The target is a VapC9 PIN-like domain-containing protein from Archaea.

Target sequence: MGPSRADPMVSVLVDACGWVSLIDAGLNLDISLNEVVGMADLKITAGVKGELDALSETRGGLLLDLLYSRSEVIDSEHGHTDDALLALATQNRWPVLTVDRVLKKRLVESGCSYIEVTSGPSLRMVEA

Starting antibody Fv, with heavy chain (HC) and light chain (LC) each numbered sequentially: VH: EVQLLESGGDLIQPGGSLRLSCAASGVTSDVQISSWVRQAPGKGLEWVSIIPPFPNPLYADSVKGRFTISRDNSKNTLYLQMHSLRAEDTAVYYCARLDARNDAFVWGKGTTVTVSS VL: DIVMTQSPSFLSASVGDRVTITCRASQGIYKNLAWYQQKPGKAPKLLIQAASTLQSGVPSRFSGSGSGTEFTLTISSLQPEDFATYYCQQVRNFSLTFGQGTKVEIK

The two are predicted to dock like this:
Amino acid sequence: MGPSRADPMVSVLVDACGWVSLIDAGLNLDISLNEVVGMADLKITAGVKGELDALSETRGGLLLDLLYSRSEVIDSEHGHTDDALLALATQNRWPVLTVDRVLKKRLVESGCSYIEVTSGPSLRMVEA
Amino acid sequence: EVQLLESGGDLIQPGGSLRLSCAASGVTSDVQISSWVRQAPGKGLEWVSIIPPFPNPLYADSVKGRFTISRDNSKNTLYLQMHSLRAEDTAVYYCARLDARNDAFVWGKGTTVTVSS
Amino acid sequence: DIVMTQSPSFLSASVGDRVTITCRASQGIYKNLAWYQQKPGKAPKLLIQAASTLQSGVPSRFSGSGSGTEFTLTISSLQPEDFATYYCQQVRNFSLTFGQGTKVEIK
């Protein structure tokens, strides 16, 4: 007798550089995330949202509106975007979509996973 | 380089149905946002419909309930199913696909739909 | 829907003239505006994205400016191949509305 519940969603923190890299690679956000984590529940910090809003002045707003419609904005007590992402990832064990090498190193050192954009192009989960 | 080619335009009587197709080639990435735009003879450009992956497709008021946009990602093809066609639907129909790298739409060559008795 | 209003609707000019076309949005759209050129029987050609960014292969005599609700397309020295109809399009939201167009004619 199979389970009656849907598969659990995986929460994913989205870094601004991660989103930009995904879009620049021509990847579909939902399709590509589903291939690496299954059903994804997207979260962005207020700091990341601010960085993305600034980008919308020189990039089109359509893909940004799509990201925002798919994401929950989460408050953080940290002032630096990377510190906020690391704290949330550590507290909740959520992977972070990012291509920032410094943040990737800090995530691994804290036992956290990250998702990166590969040259294929595709997404790849790097588990702790 | 992405290239778009529309097909399925025809001469049809009012009240008829027609399905337009837009085949994409040179695509190295998944499509996220696609659109249909039309231009009646001697008139300006009119947005018809858009299909993002999420949320549901959107339609211009002039075509709601009569037209349906859809996509088959396995064939890299965008569709516009048209029902209850009217003379004012006579136009060249263009498909457009958002190129996320340039943050700009790529356009096809157009296909002509003529609705007359 | 965001209404886009172009002016003028028709423009008569000579080769070498400076041409300015304006586009007004019914609400703020930041710089999420594209300009197109269309010649008879052809698909529209993208000239400018993000209000001021020239597309590859577009002559430098074309320029765009503006943000918010008011935008301009300028052709600094009109050439014979520039006689066409020009459209602005908002790309701020999914309704993707166009201006009504500006036809640029000789003389």

All structures and effects here come from comparing computer predictions, and none is measured.

Problem. The first candidate combines HC T28R, LC V91P and LC R92P. HC Thr28 has no steady contact, LC Val91 and Arg92 graze target Gly61 and Leu62, and Arg92 also brushes target Asp65. How much do such light contacts matter?

Solution. The candidate ranks far lower than the start and has no reliable pose. Adjacent prolines may distort CDR-L3, though the three substitutions cannot be separated here.

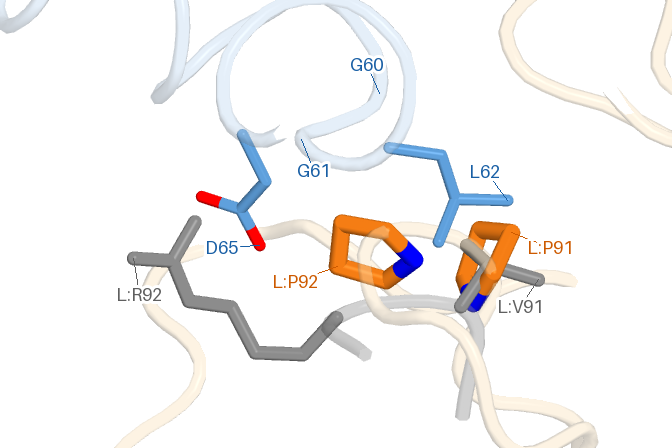
LC V91P and R92P overlaid on the earlier pose near target Gly61, Leu62 and Asp65, with old side chains gray, new ones orange and target residues blue. In every panel, a dashed line is a polar contact in that particular model; the description keeps to bonds found in a majority of the models.

Problem. HC Phe54, in CDR-H2, packs against target Arg70. What does the larger ring of F54W do?

Solution. The ranking is about the same, so the start remains the running best. Trp54 keeps target Arg70, adds Asp30 and Leu66, and hydrogen bonds to Ser69. However, HC Gln32 loses its contacts with target Leu27, Asn28 and Leu63, which may cancel the gain.

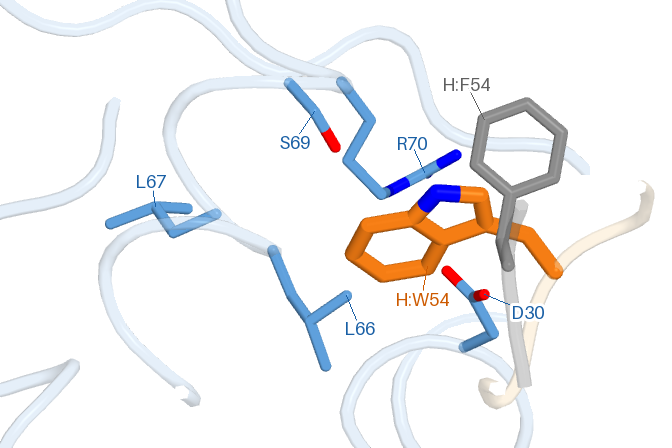
HC F54W with target Asp30, Leu66, Ser69 and Arg70.

Problem. In CDR-H1, HC Asp30 and Gln32 hydrogen bond to the backbone of target Gly26 and Leu27, respectively. Both touch target Asn28, and Gln32 also reaches Leu63. How do HC D30H and Q32T fare together with HC F54I, at the position facing target Arg70?

Solution. The combination is computed to be unfavorable, and its placement is uncertain. Shortening Gln32 or removing the ring at 54 could cost contact, but no single substitution can be blamed.

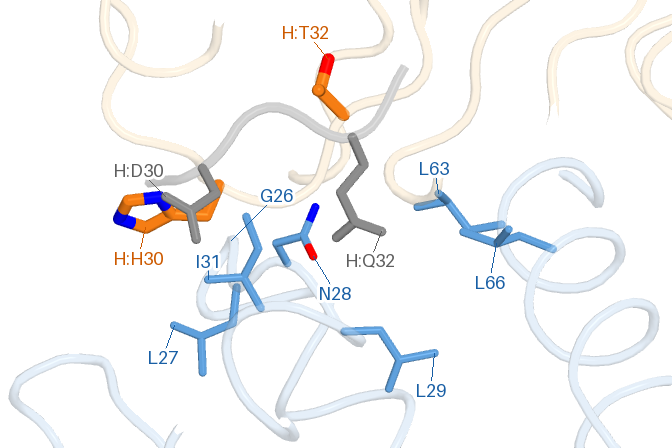
HC D30H and Q32T with target Gly26, Leu27, Asn28 and Leu63.

Problem. HC Pro55, in CDR-H2, makes no lasting contact with the target. What follows from P55I?

Solution. This candidate ranks lower, with no dependable pose. Lost contacts cannot explain that. Proline restricts the backbone, so it may hold the loop in a shape that presents its neighbor, Phe54.

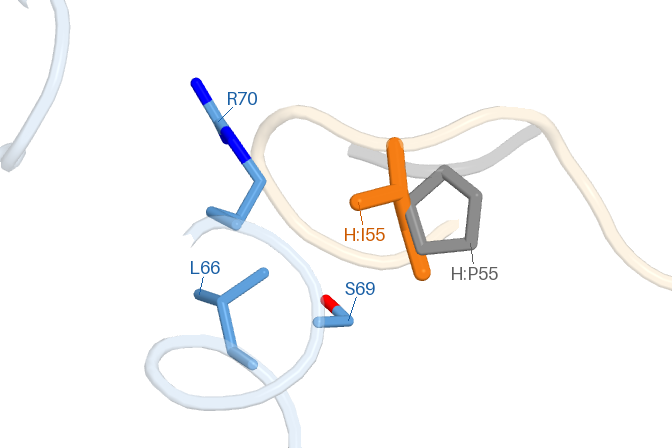
HC P55I near target Leu66, Ser69 and Arg70.

Problem. HC Val31, in CDR-H1, uses its backbone to hydrogen bond to target Asn28. What happens when V31N puts a polar side chain there?

Solution. The effect is computed to be neutral. Asn31 rests against target Leu63 and loses the Asn28 bond. HC Pro52 gains target Leu66, while HC Gln32 stops packing against Asn28 and Leu63, so the changes appear to balance.

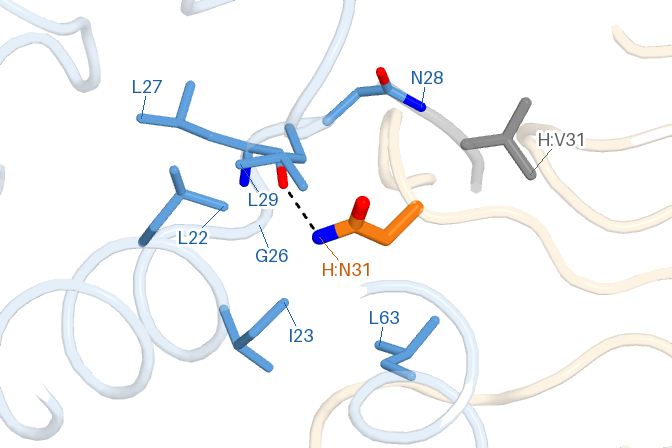
HC V31N with target Leu27, Asn28 and Leu63.

Problem. LC Arg92 only skims target Gly61, Leu62 and Asp65. What does R92P do by itself?

Solution. It is expected to hurt badly, and the complex cannot be placed with confidence. This substitution alone is thus enough for a drop like the first candidate's. Proline removes a backbone NH and limits rotation, which probably disturbs CDR-L3 where it meets the target.

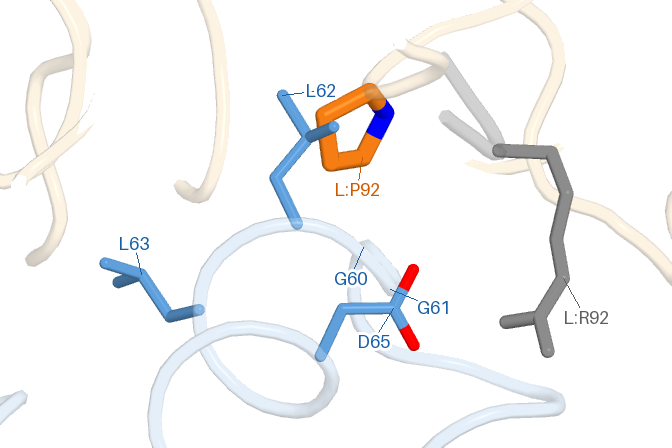
LC R92P overlaid on the earlier pose near target Gly61, Leu62 and Asp65.

Problem. HC Ile33 sits against target Leu62 and Leu63, and HC Phe54 against Arg70. HC Asp103, in CDR-H3, touches target Arg59 and Gly60 and hydrogen bonds to the Gly60 backbone. What comes of combining HC I33F, F54I and D103H?

Solution. The set ranks lower and yields no trustworthy pose. Phenylalanine might crowd the leucines, and histidine gives up a negative charge near target Arg59. F54I also appears in an earlier unfavorable set, but it is never isolated.

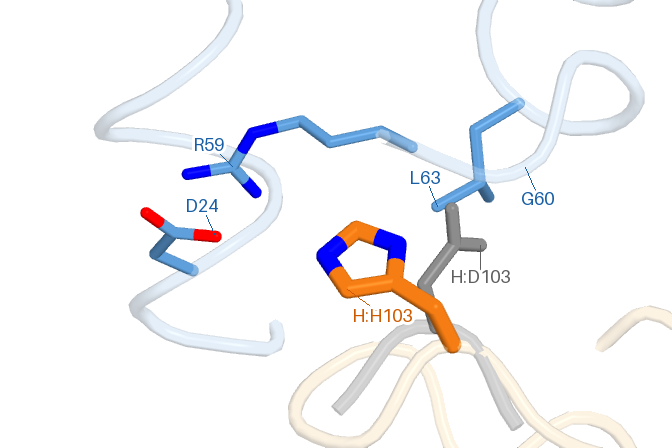
HC D103H with target Arg59, Gly60 and Leu63.

Problem. This candidate carries HC Q32L, HC F54Y and LC R92L. HC Gln32 meets target Leu27, Asn28 and Leu63, HC Phe54 meets Arg70, and LC Arg92 lies lightly by Gly61, Leu62 and Asp65. What is the net effect?

Solution. The three together are computed to be unfavorable, leaving the pose unresolved. Leucine cannot make the side-chain hydrogen bonds of glutamine or arginine, which may matter, though each substitution's share is unknown.

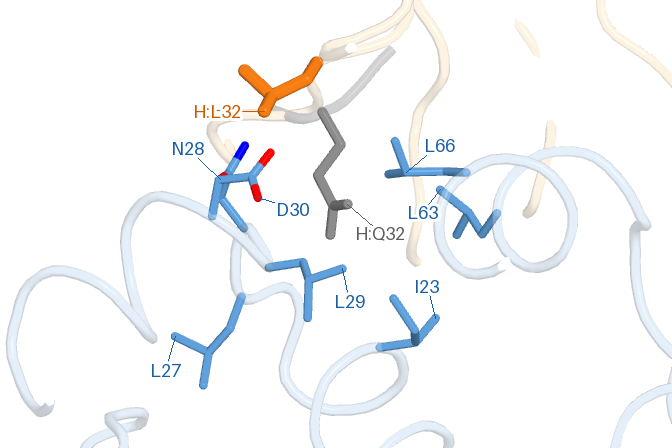
HC Q32L with target Leu27, Asn28 and Leu63.

Problem. LC Tyr30, in CDR-L1, has no consistent partner on the target. Does removing its hydroxyl through Y30F matter?

Solution. The ranking hardly moves. Phe30 just reaches target Ser56, and HC Arg101 loses contact with target Asp24. The hydroxyl seems to contribute little in this design.

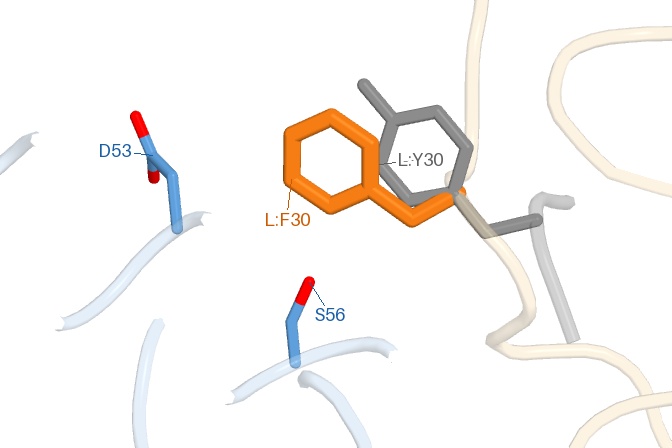
LC Y30F with target Asp53 and Ser56.

Problem. LC Leu96, in CDR-L3, packs against target Leu62. How does L96R fare?

Solution. It ranks far lower, and no convincing pose emerges. Target Leu62 is also surrounded by HC Ile33, HC Phe105 and LC Phe94. Arginine would bring a charge into this hydrophobic cluster, where shedding its water is probably costly.

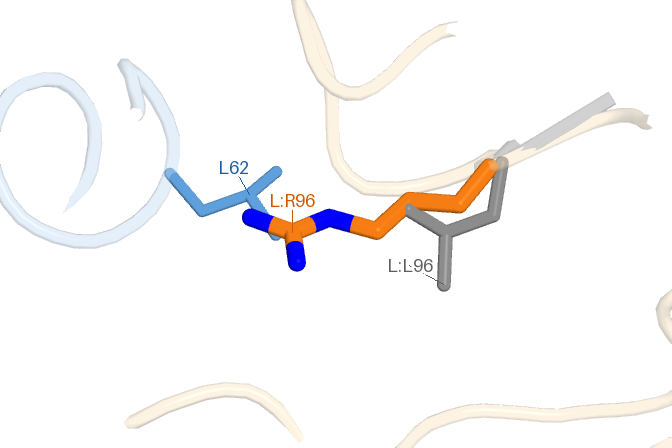
LC L96R overlaid on the earlier pose beside target Leu62.

Problem. HC Ile33 lies against target Leu62 and Leu63. What does trimming one carbon with I33V do?

Solution. No clear change is computed, and the start is still the running best. Val33 only grazes target Leu63, and HC Asp103 loses its bond to target Gly60. In apparent compensation, HC Pro52 meets target Leu66, while LC Tyr30 and Lys31 make new contacts with target Glu57.

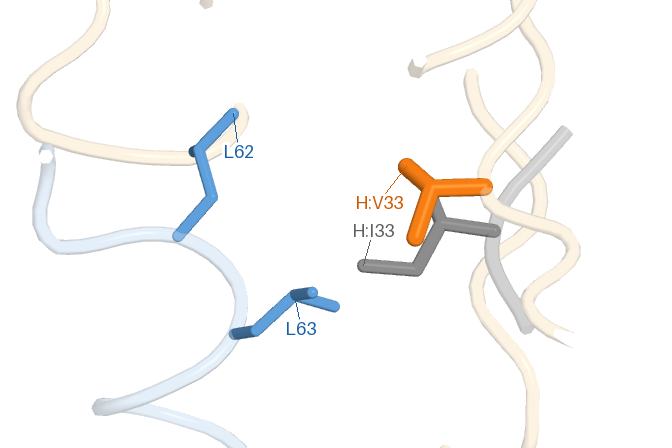
HC I33V with target Leu62 and Leu63.

Problem. HC V31N and F54W return, now joined by HC A100L in CDR-H3. In the running best, HC Val31 bonds through its backbone to target Asn28, Phe54 touches target Arg70, and Ala100 touches target Ile23. What do the three do together?

Solution. The candidate ranks higher and becomes the running best, carrying all three forward. Trp54 spreads across target Trp19, Leu29, Asp30, Leu66 and Arg70. Leu100 keeps target Ile23 and adds Leu63 and Leu66, which suits its larger hydrophobic side chain. Asn31 hydrogen bonds to the target Leu27 backbone, while HC Asp30 and Gln32 lose their bonds to that loop.

Broader hydrophobic coverage is a plausible reason for the gain. V31N and F54W are each neutral alone, but A100L is never tested alone, so the credit could belong to it or to the combination.

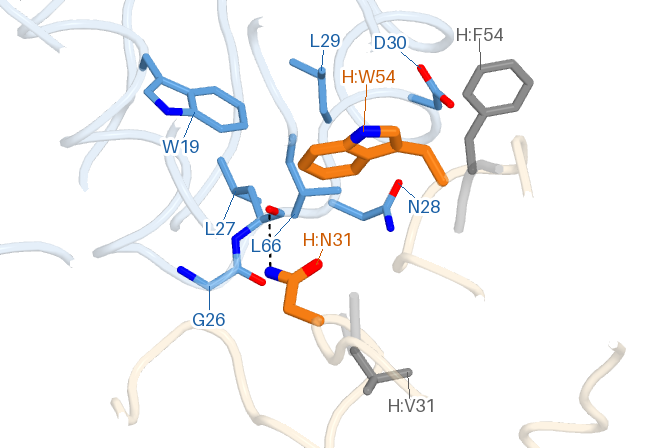
HC F54W and V31N with target Trp19, Leu27, Leu29, Asp30 and Leu66.

Problem. LC Asn93, in CDR-L3, makes only glancing contact with target Leu62 and Asp65. What is the effect of N93Y?

Solution. The substitution is expected to hurt, and the pose becomes uncertain. The contacts offer no clear explanation, though a bulky ring may not fit where the loop approaches the target helix.

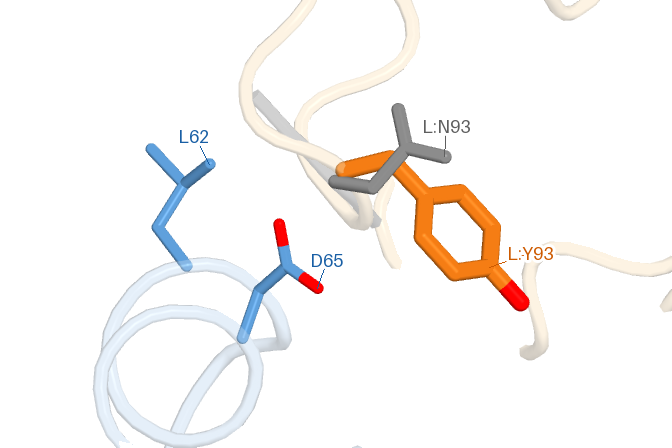
LC N93Y overlaid on the earlier pose near target Leu62 and Asp65.

Problem. In the running best, HC Leu98 of CDR-H3 only brushes target Leu62. What does L98Y change?

Solution. It ranks about level and is not kept. Tyr98 packs against target Leu62, and HC Asp30 and Asp103 regain contacts with target Asn28 and Gly60. But HC Phe105 loses target Leu62 and HC Pro52 loses Leu66, so the ring seems mainly to trade one contact for another.

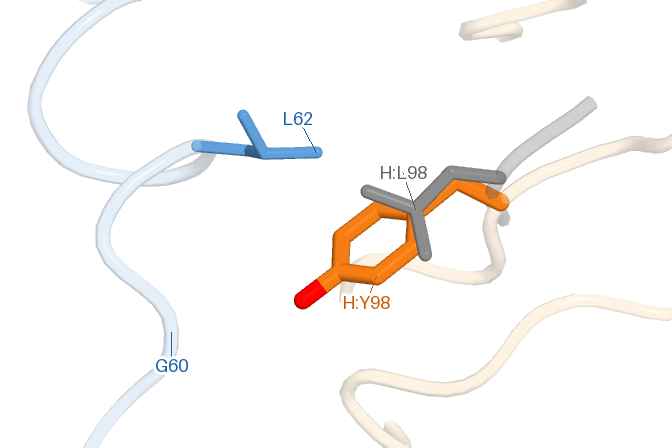
HC L98Y with target Gly60 and Leu62.

Problem. LC Phe94 packs against target Leu62, Asp65 and Leu66, and its backbone hydrogen bonds to Asp65. What happens when F94A removes the ring?

Solution. The substitution is computed to be favorable and joins the running best. Ala94 keeps the backbone bond. HC Ile50 now reaches target Leu62, and HC Ile33 and Trp54 reach Leu63, although HC Pro53 and Leu100 lose Leu66, and Leu100 also loses Ile23. The smaller residue may let the target helix settle better against the HC, so a side chain with broad contacts is not necessarily the best fit.

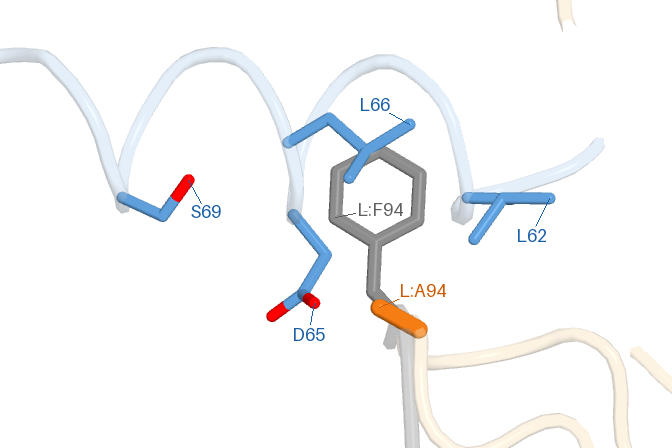
LC F94A with target Leu62, Asp65 and Leu66.

Problem. LC Asn32, in CDR-L1, touches target Gly60 and hydrogen bonds to the Gly61 backbone. What does N32D, similar in shape but negatively charged, do here?

Solution. It is expected to help and is carried into the running best. Asp32 keeps the same contacts, and the changes lie nearby. LC Tyr30 hydrogen bonds to target Glu57. LC Arg92 gives up a salt bridge with target Asp53, but bonds to the Ser56 backbone and packs against Gly61. LC Val91 loses a backbone bond with target Leu62. The carboxylate may be a better acceptor for the Gly61 backbone NH, or may help position Arg92, but the contacts do not settle this.

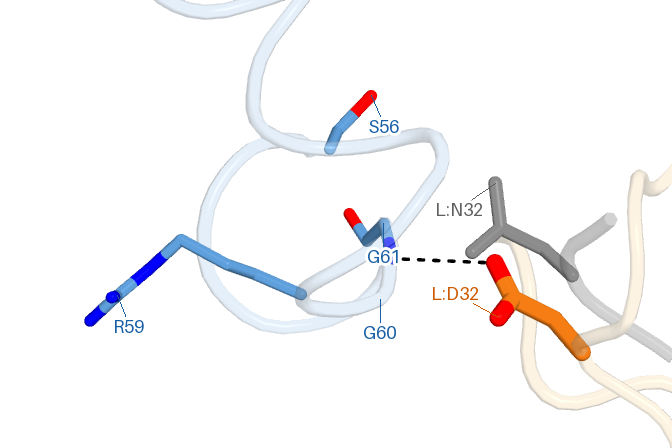
LC N32D with target Ser56, Gly60 and Gly61.

Problem. HC Pro55 now grazes target Asp30, next to HC Trp54. How does P55V fare in this setting?

Solution. The candidate ranks far lower, without a credible pose, and the running best stands. Both isoleucine and valine are unfavorable here despite proline's minimal contact, which suggests that its job is to shape CDR-H2.

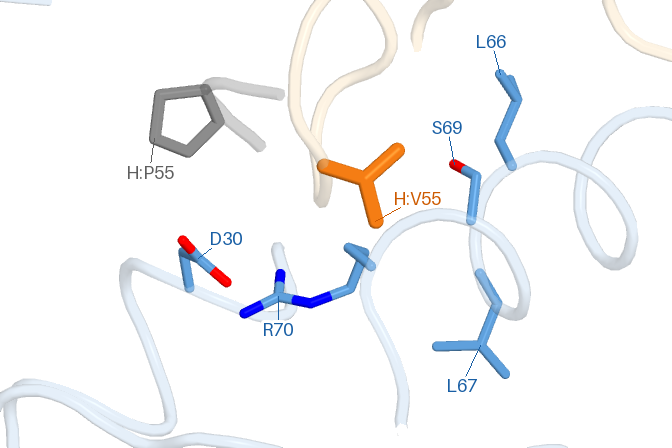
HC P55V overlaid on the earlier pose near target Asp30, Leu66 and Arg70.

The best design overall carries HC V31N, F54W and A100L with LC N32D and F94A. It ranks far higher than the start, and its interface is predicted with confidence.

Final sequence: VH: EVQLLESGGDLIQPGGSLRLSCAASGVTSDNQISSWVRQAPGKGLEWVSIIPPWPNPLYADSVKGRFTISRDNSKNTLYLQMHSLRAEDTAVYYCARLDLRNDAFVWGKGTTVTVSS VL: DIVMTQSPSFLSASVGDRVTITCRASQGIYKDLAWYQQKPGKAPKLLIQAASTLQSGVPSRFSGSGSGTEFTLTISSLQPEDFATYYCQQVRNASLTFGQGTKVEIK

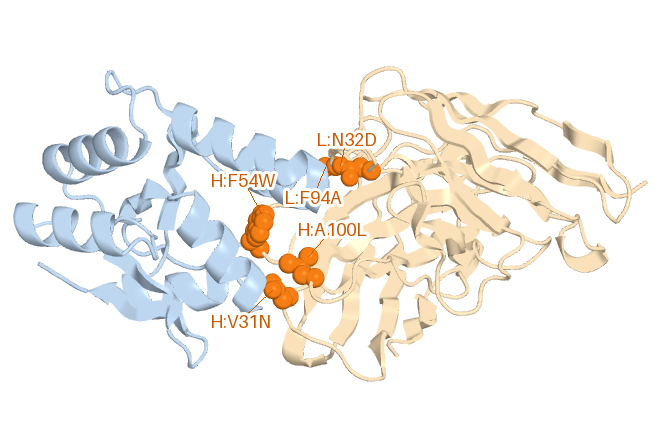
The whole final complex, with the target pale blue, the binder pale orange and the side chains that differ from the start as orange spheres.

The predictions favor hydrophobic cover for the target's helical Leu62, Leu63 and Leu66, supplied by HC Ile33, Ile50, Pro52, Leu100 and Phe105 and LC Leu96. In combination with HC Asn31 and Leu100, they favor a large aromatic at HC 54, where tryptophan spans these leucines' edge and reaches target Trp19, Leu29, Leu67 and Arg70.

Around that core, the modelled interface relies on polar partners. HC Asn31 bonds to the backbone of target Gly26 and Leu27, LC Asp32 to that of Gly61, LC Arg92 to Ser56, and LC Tyr30 to Glu57. At LC 94, a small side chain is preferred, with the backbone bonding to target Asp65.

The predictions argue against a positive charge at LC 96, proline at LC 92, a bulky ring at LC 93, and branched replacements for HC Pro55. The last three positions have little contact when tested, so a residue's likely role in loop shape deserves as much attention as what it touches.